# Reading a minibinder interface on phosphopantetheine adenylyltransferase

The binder covers a largely helical surface of phosphopantetheine adenylyltransferase from Brochothrix. Exposed tyrosine, isoleucine, methionine and leucine side chains form a nonpolar strip, bordered by glutamates and by lysine and arginine residues.

Target sequence: MSTAVYAGSFDPLTNGHLEIVERASRLFDCVYVVIMVNQAKQTLFSLDERLNHLTQAFANDTSVIVTHSEGLAVDFARTVKADSFVRGIRNTTDYNYEWPIATMNAELAPEIETVFLMARPQHEVISSSIVKEIARYGRSVQQFVPDFVAIDVAQKFGQG

Starting minibinder, 77 residues: DYADVLRELYGDESEELAEEFGDRRDDVDDDIFDEFFLNLRAFIRSGKRAFARQQVRAFARQLGVIEDEAYWDRLDQ

Predicted complex (target, then binder):
């Protein structure tokens, strides 16, 4: 049984994340979608809110396991005996920054491959940071995130 | 905190480097930035400091942080 780990903050979950998970679930028998918790970092959504978003998004996909972890993604991946990390690459800039991460993960756990999935053109510009910036200026993010996420994003900035 | 990680690796000489990373962090995805420094700390604490320094230098080049090779040669002594 092939197993992949897709780790991130998912703050918020975006349509780019959805695409990568959907494609990973076609390549691997099991995909862990893992919120990596950094308690020192301020986030738009609490851990519980992000878990709820991910659980809703993937409720109908039995190959996807939503969870969270603190510490290193590689330690989590070893605990679940993953075969691969999955990373989304939107452009060559992403690749350049991802290369050191992949190198470090390979040094820590050489048995776990890093698999890059290239974002499709319609998702090349989507990131959680861009979503937050658009919302901060009062603009709708509905085209970039799941509908239920868009509602929650609007509430975070409309009530500030 | 990434600045604390840099201090673990380079000592007090890391202050300029930490400021330069802070100035450039918006140019890179938050998840990538955070993961890099979390992994880096693991290498430092496992005694793989030379490897950790190589990764900092590589990551800094991608961000355009301190392009002076003489600076890096002194820092990596």
């Amino acid at each position: 049984m092939s197993t992949a780990v897709y780790a991130g903050s998912f703050d918020p979950l975006t349509n780019g994340h959805l695409e990568i998970v959907e494609r990973a679930s076609r390549l691997f028998d099991c995909v862990y979608v893992v919120i990596m918790v950094n308690q020192a970092k301020q986030t738009l959504f609490s851990l519980d809110e992000r878990l709820n978003h991910l659980t809703q998004a993937f409720a109908n996909d039995t190959s996807v396991i939503v969870t969270h972890s603190e510490g290193l993604a590689v330690d989590f991946a070893r605990t679940v005996k993953a075969d691969s990390f999955v990373r989304g690459i939107r452009n060559t800039t992403d690749y350049n920054y991802e290369w050191p991460i992949a190198t470090m993960n390979a040094e820590l756990a050489p048995e776990i491959e890093t698999v890059f999935l290239m974002a499709r053109p319609q998702h090349e510009v989507i990131s959680s940071s861009i979503v937050k910036e658009i919302a901060r200026y009062g603009r709708s993010v509905q085209q970039f995130v799941p509908d239920f996420v868009a509602i929650d994003v609007a509430q975070k900035f409309g009530q500030g | 905190d990434y600045a604390d990680v840099l201090r673990e690796l380079y000592g007090d000489e890391s202050e300029e480097l930490a400021e330069e990373f802070g100035d450039r962090r918006d140019d890179v995805d938050d998840d990538i930035f955070d993961e890099f420094f979390l992994n880096l700390r693991a290498f430092i604490r496992s005694g793989k400091r030379a490897f950790a320094r190589q990764q900092v230098r590589a990551f800094a080049r991608q961000l355009g942080v301190i392009e002076d090779e003489a600076y890096w040669d002194r820092l990596d002594q």

Every structure and binding verdict here comes from computation, not experiment. Each variant is compared with the incumbent, the best design so far. Target residues are always identified as such; all others belong to the binder.

## V28I

Q: Val28, in a loop, rests against target Tyr97. What does the slightly larger isoleucine do?

A: Little change is expected, so valine stays. Ile28 meets the same tyrosine, and its extra carbon finds no new partner.

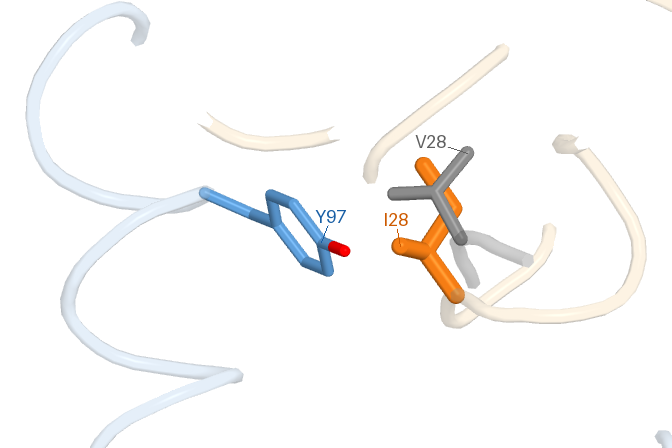
V28I beside target Tyr97, with the old side chain in gray, the new one in orange and target residues in blue. Here and below, any dashes link polar atoms that lie close in one sampled model; a bond that most other predictions lack is treated as absent in the text.

## F36Y/N39F

Q: In helix 3, Phe36 covers target Pro100, Ile101 and Met104, while Asn39 touches target Met104 and hydrogen-bonds to target Asn105. How do tyrosine and phenylalanine fare in their places?

A: The pair is expected to hurt and is dropped. Phe39 reaches more nonpolar surface but gives up the hydrogen bond, Tyr36 loses target Ile101, and Leu40 leaves target Met104. The added bulk may disturb the helix's fit, though neither mutation can be blamed alone.

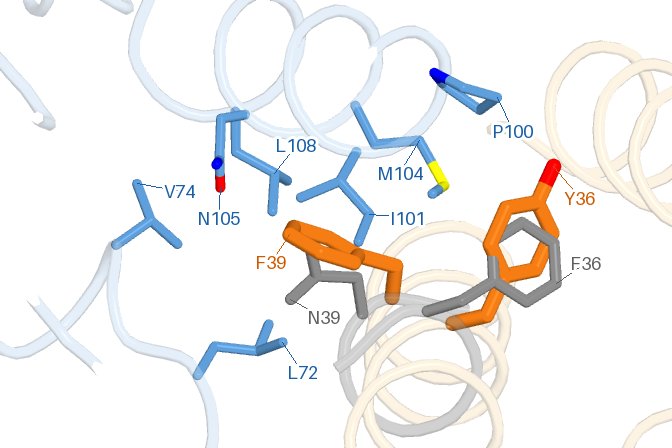
F36Y/N39F among target Leu72, Pro100, Ile101, Met104, Asn105 and Leu108.

## F43G

Q: Phe43, farther along helix 3, lies against target Met104, Glu107 and Leu108. What follows from changing it to glycine?

A: This is expected to hurt, and the incumbent stands. Gly43 only grazes the target, and both Phe36 and Leu40 lose target Met104. Glycine probably leaves the nonpolar patch uncovered and may loosen the helix.

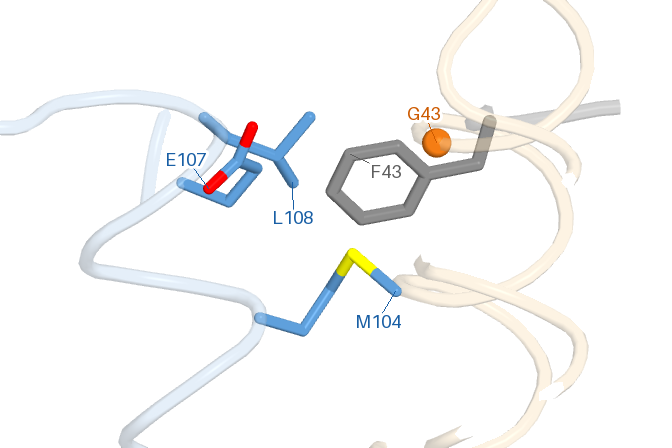
F43G facing target Met104, Glu107 and Leu108.

## K48D

Q: Loop residue Lys48 forms a salt bridge with target Glu107. What happens when aspartate reverses its charge?

A: Predicted binding is about the same, and lysine is retained. Asp48 has no steady target partner, and Leu40 loses target Met104. The salt bridge seems to contribute little, perhaps because water competes for both charges.

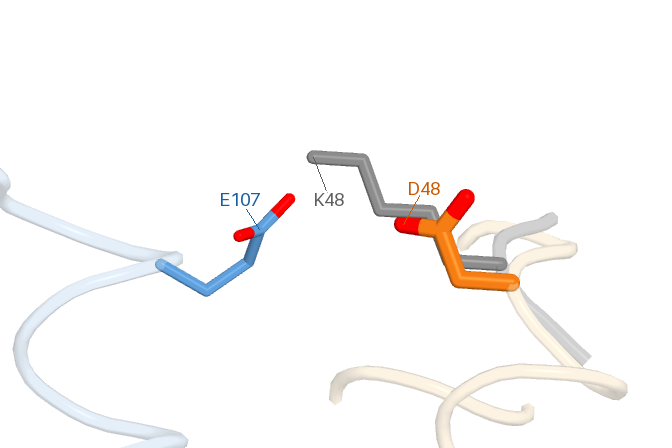
K48D near target Glu107.

## D34L/F36V

Q: In helix 3, Asp34 pairs with target Lys41, and Phe36 covers target Pro100, Ile101 and Met104. How do two aliphatic replacements compare?

A: Together they are expected to hurt, so neither is kept. Leu34 touches target Asn38 and Lys41 without a salt bridge, and Val36 no longer reaches target Pro100. Valine's small size and weak preference for helices could be responsible, but the mutations are not separated here.

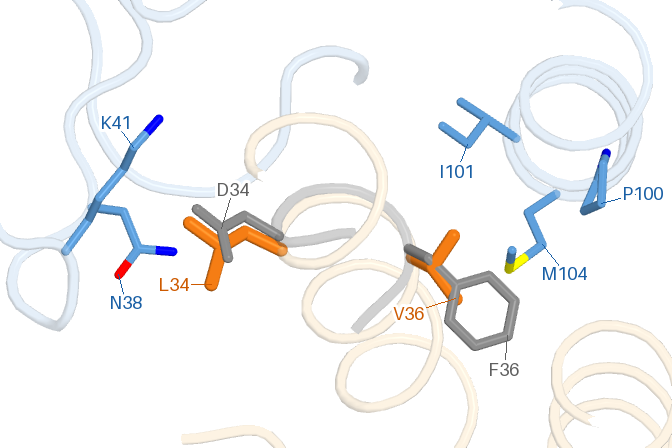
D34L/F36V with target Asn38, Lys41, Pro100, Ile101 and Met104.

## E35D

Q: Glu35 in helix 3 forms a salt bridge with target Arg87 and leans on target Ile101. What does aspartate, with the same charge, do?

A: The mutation is expected to hurt, and glutamate remains. Shorter by one carbon, Asp35 scarcely reaches either partner, which suggests that this position needs length.

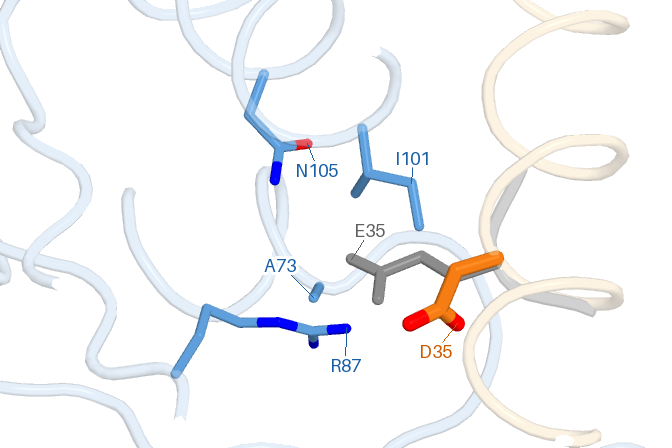
E35D with target Ala73, Arg87, Ile101 and Asn105.

## I32W/L38N

Q: In helix 3, Ile32 contacts target Tyr97 and Glu98, and Leu38 contacts target Gly71 and Leu72. What comes of substituting tryptophan and asparagine?

A: The expected effect is neutral, leaving the incumbent in place. Trp32 adds contact with target Asp94 and a hydrogen bond to target Glu98, while Asn38 loses target Gly71. Gains and losses may cancel, or both positions may simply be tolerant.

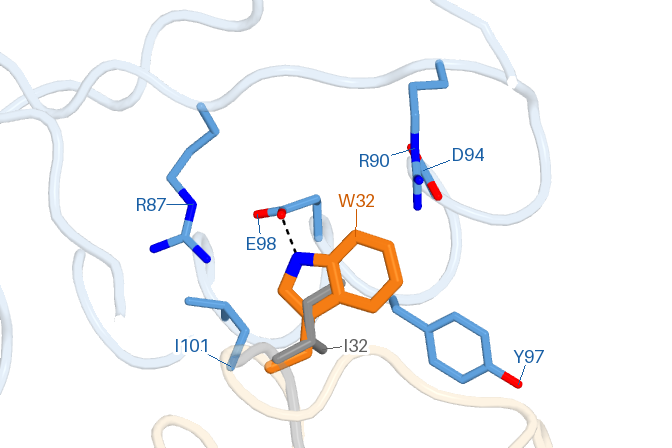
I32W among target Arg90, Asp94, Tyr97, Glu98 and Ile101.

## F36L

Q: The Phe36 ring spans target Pro100, Ile101 and Met104. How does leucine compare?

A: No real difference is predicted, and phenylalanine stays. Leu36 loses target Pro100 but holds target Ile101 and Met104, so a sizeable nonpolar side chain appears sufficient without a ring.

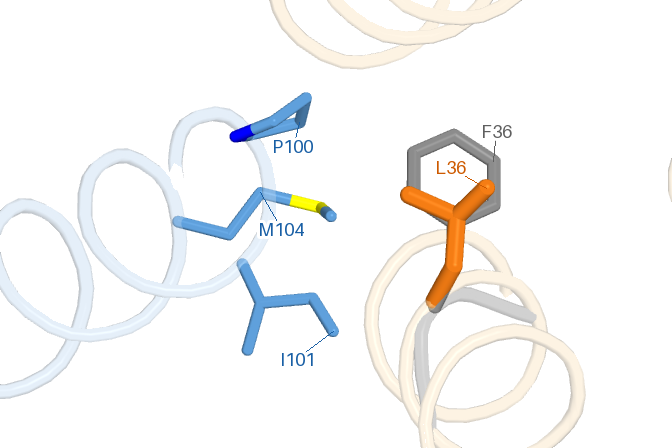
F36L against target Pro100, Ile101 and Met104.

## L38H/Q55H

Q: Leu38 sits against target Gly71 and Leu72, and Gln55 in helix 4 touches target Met104. What if both become histidine?

A: The histidines are expected to hurt and are set aside. His38 loses target Gly71, while His55 adds target Thr103. A rigid polar ring may suit one of these sites poorly, but the contacts do not show which.

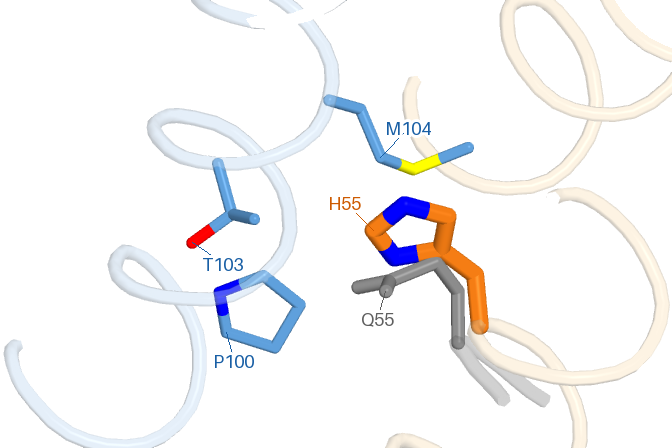
Q55H beside target Pro100, Thr103 and Met104.

## F43V

Q: Phe43 contacts target Met104, Glu107 and Leu108. What does valine do here?

A: It is expected to help greatly, and this variant becomes the incumbent. Val43 keeps target Met104 and Leu108, while Ala42 now meets target Leu108 and Lys48 settles against target Glu107. Given the glycine result, the site probably wants a compact nonpolar group that covers the patch yet lets its neighbors approach.

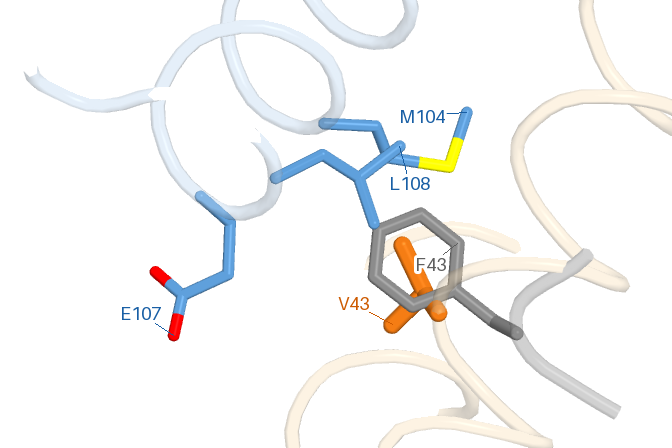
F43V facing target Met104, Glu107 and Leu108.

## I32M

Q: In the new incumbent, Ile32 touches target Tyr97, Glu98 and Ile101. What is the effect of a flexible methionine?

A: Predicted binding hardly moves, so isoleucine is kept. Met32 holds those partners and extends to target Asp94, but a nonpolar chain probably gains little from meeting a carboxylate.

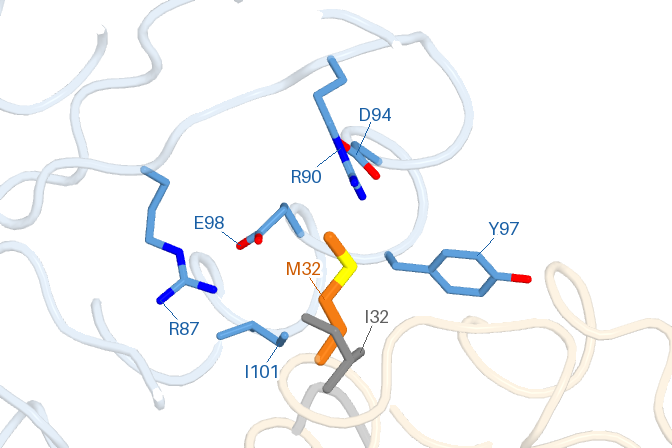
I32M among target Asp94, Tyr97, Glu98 and Ile101.

## K48N

Q: Lys48 now lies along target Glu107 as well as pairing with its charge. How does uncharged asparagine fare?

A: The swap is expected to be neutral and is not adopted. Asn48 hydrogen-bonds to the same glutamate, while Asp29 gains a salt bridge to target Arg90 but nears the like-charged target Asp94. As with K48D, the positive charge looks dispensable.

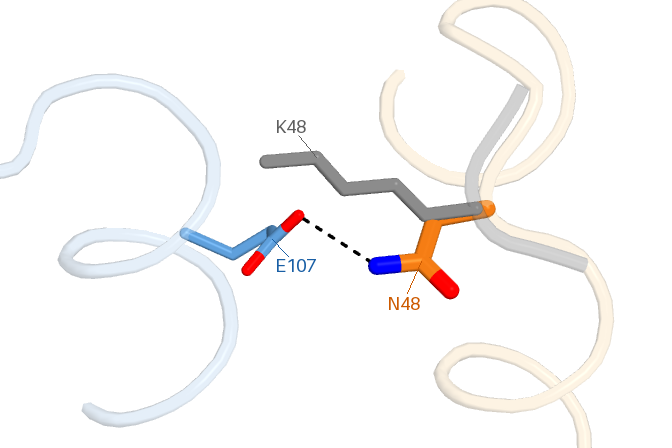
K48N near target Glu107.

## Q55I

Q: Gln55 rests on target Met104. What happens with isoleucine?

A: This mutation is expected to help, and it joins F43V in the incumbent. Ile55 contacts target Trp99, Thr103 and Met104, and Lys48 gains a hydrogen bond to the backbone of target Glu107. A branched hydrocarbon probably matches this mostly nonpolar patch better than a polar side chain does.

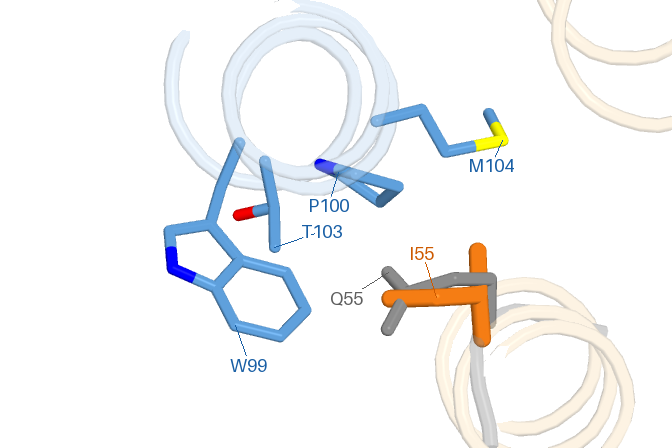
Q55I beside target Trp99, Pro100, Thr103 and Met104.

## F33W/Q62A

Q: Phe33 in helix 3 has no steady target contact. Gln62 in helix 4 touches target Asn96 and Tyr97, hydrogen-bonding to the former. What do tryptophan and alanine bring?

A: Together they are expected to help, and both are carried forward. Trp33 still has no steady target partner, and Ala62 keeps its neighbors without the hydrogen bond. Asp31 regains contact with target Gly8 and Ser9, including a backbone hydrogen bond, while Ile55 loses target Trp99 and Lys48 its backbone bond. The binder may sit slightly differently, but neither mutation can take the credit alone.

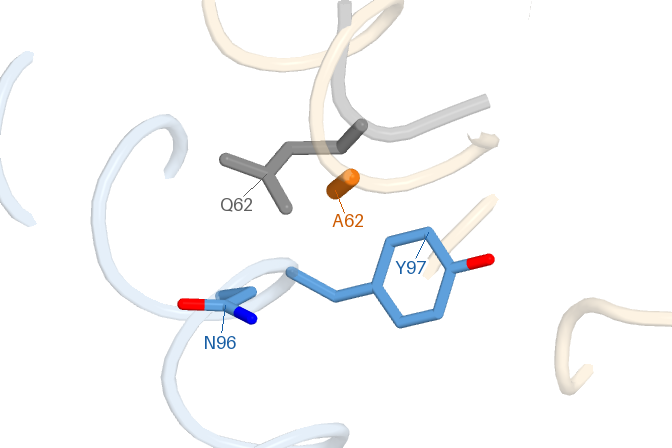
Q62A next to target Asn96 and Tyr97.

## D27N

Q: Asp27 in helix 2 only brushes target Tyr97. What does removing its charge do?

A: Essentially no change is expected, and aspartate stays. Asn27 is just as peripheral, which probably explains the indifference.

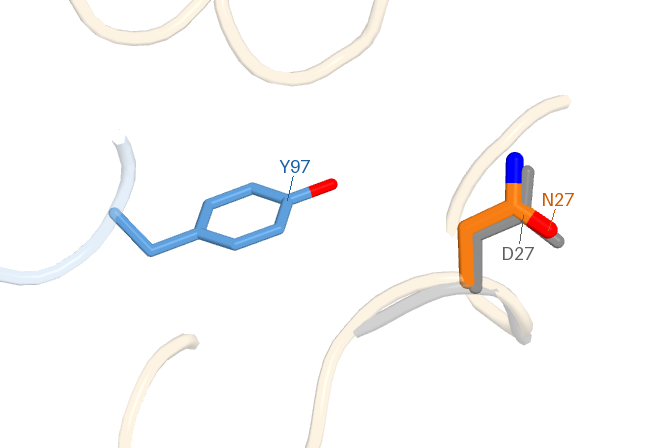
D27N near target Tyr97.

## D34T

Q: Asp34 makes a salt bridge with target Lys41. How does threonine compare?

A: The two are predicted to be about level, so the incumbent holds. Thr34 loses the bridge and merely skims target Asn38. Asp29 also parts from target Arg90, and Leu38 from target Gly71 and Leu72, suggesting that these loop contacts carry little weight.

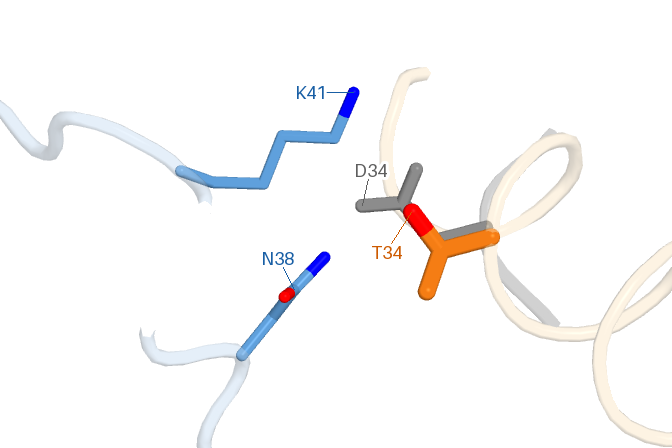
D34T with target Asn38 and Lys41.

## I32M/N39L

Q: Ile32 touches target Tyr97, Glu98 and Ile101, while Asn39 meets target Met104 and hydrogen-bonds to target Asn105. What results from methionine and leucine?

A: The pair is expected neither to help nor to hurt, and is not kept. Met32 trades target Ile101 for target Asp94. Leu39 contacts target Leu72, Ile101, Met104 and Asn105, and this wider packing may offset the lost hydrogen bond.

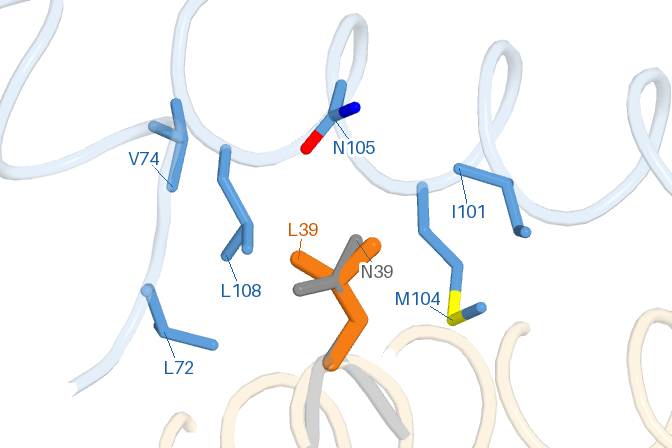
N39L among target Leu72, Ile101, Met104, Asn105 and Leu108.

## E35R

Q: Glu35 pairs with target Arg87 and lies on target Ile101. What happens with oppositely charged arginine?

A: Expected binding is much the same, and glutamate is retained. Arg35 sits near the positive target Arg87, but keeps target Ile101 and forms a salt bridge with target Glu98. Read alongside E35D, this suggests that reach matters more than the sign of the charge.

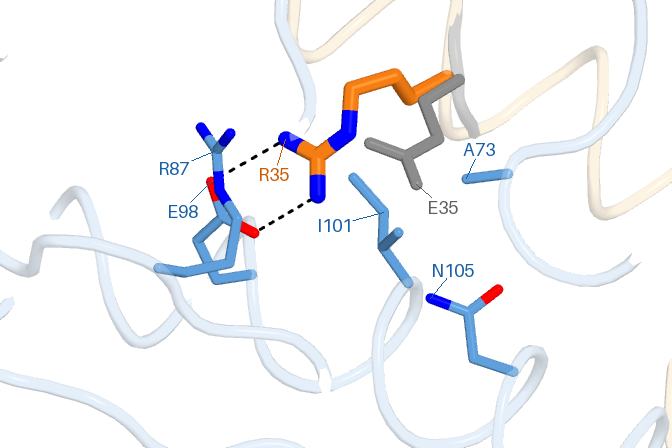
E35R with target Arg87, Glu98, Ile101 and Asn105.

## F33W/F43V/Q55I/Q62A

The best design overall carries these mutations, which together are expected to help greatly relative to the start. Its interface is predicted with confidence.

Final sequence: DYADVLRELYGDESEELAEEFGDRRDDVDDDIWDEFFLNLRAVIRSGKRAFARQIVRAFARALGVIEDEAYWDRLDQ

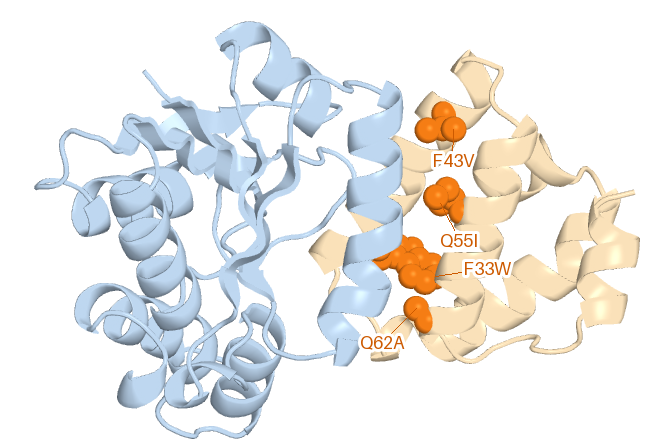
The final complex, with the target in pale blue, the binder in pale orange and the side chains changed by F33W/F43V/Q55I/Q62A as orange spheres.

## What this target wants from a binder

The predictions favor close nonpolar packing by binder helices 3 and 4 along the target strip from Tyr97 to Leu108, especially around target Met104. They prefer a compact hydrophobic residue such as valine at binder position 43, a branched one such as isoleucine at 55, and phenylalanine or leucine at 36. At 35 they favor a long side chain that reaches both target Ile101 and an opposite charge. Trp33 and Ala62 are favored as a pair, in a model where Asp31 hydrogen-bonds to target Ser9.

Binder positions 27, 28, 32, 34 and 48 each accept a substitution with little predicted effect, and the salt bridges from 34 and 48 appear optional. The predictions argue against glycine or a bulky ring at 43, a shortened side chain at 35, and the combinations F36Y/N39F, D34L/F36V and L38H/Q55H.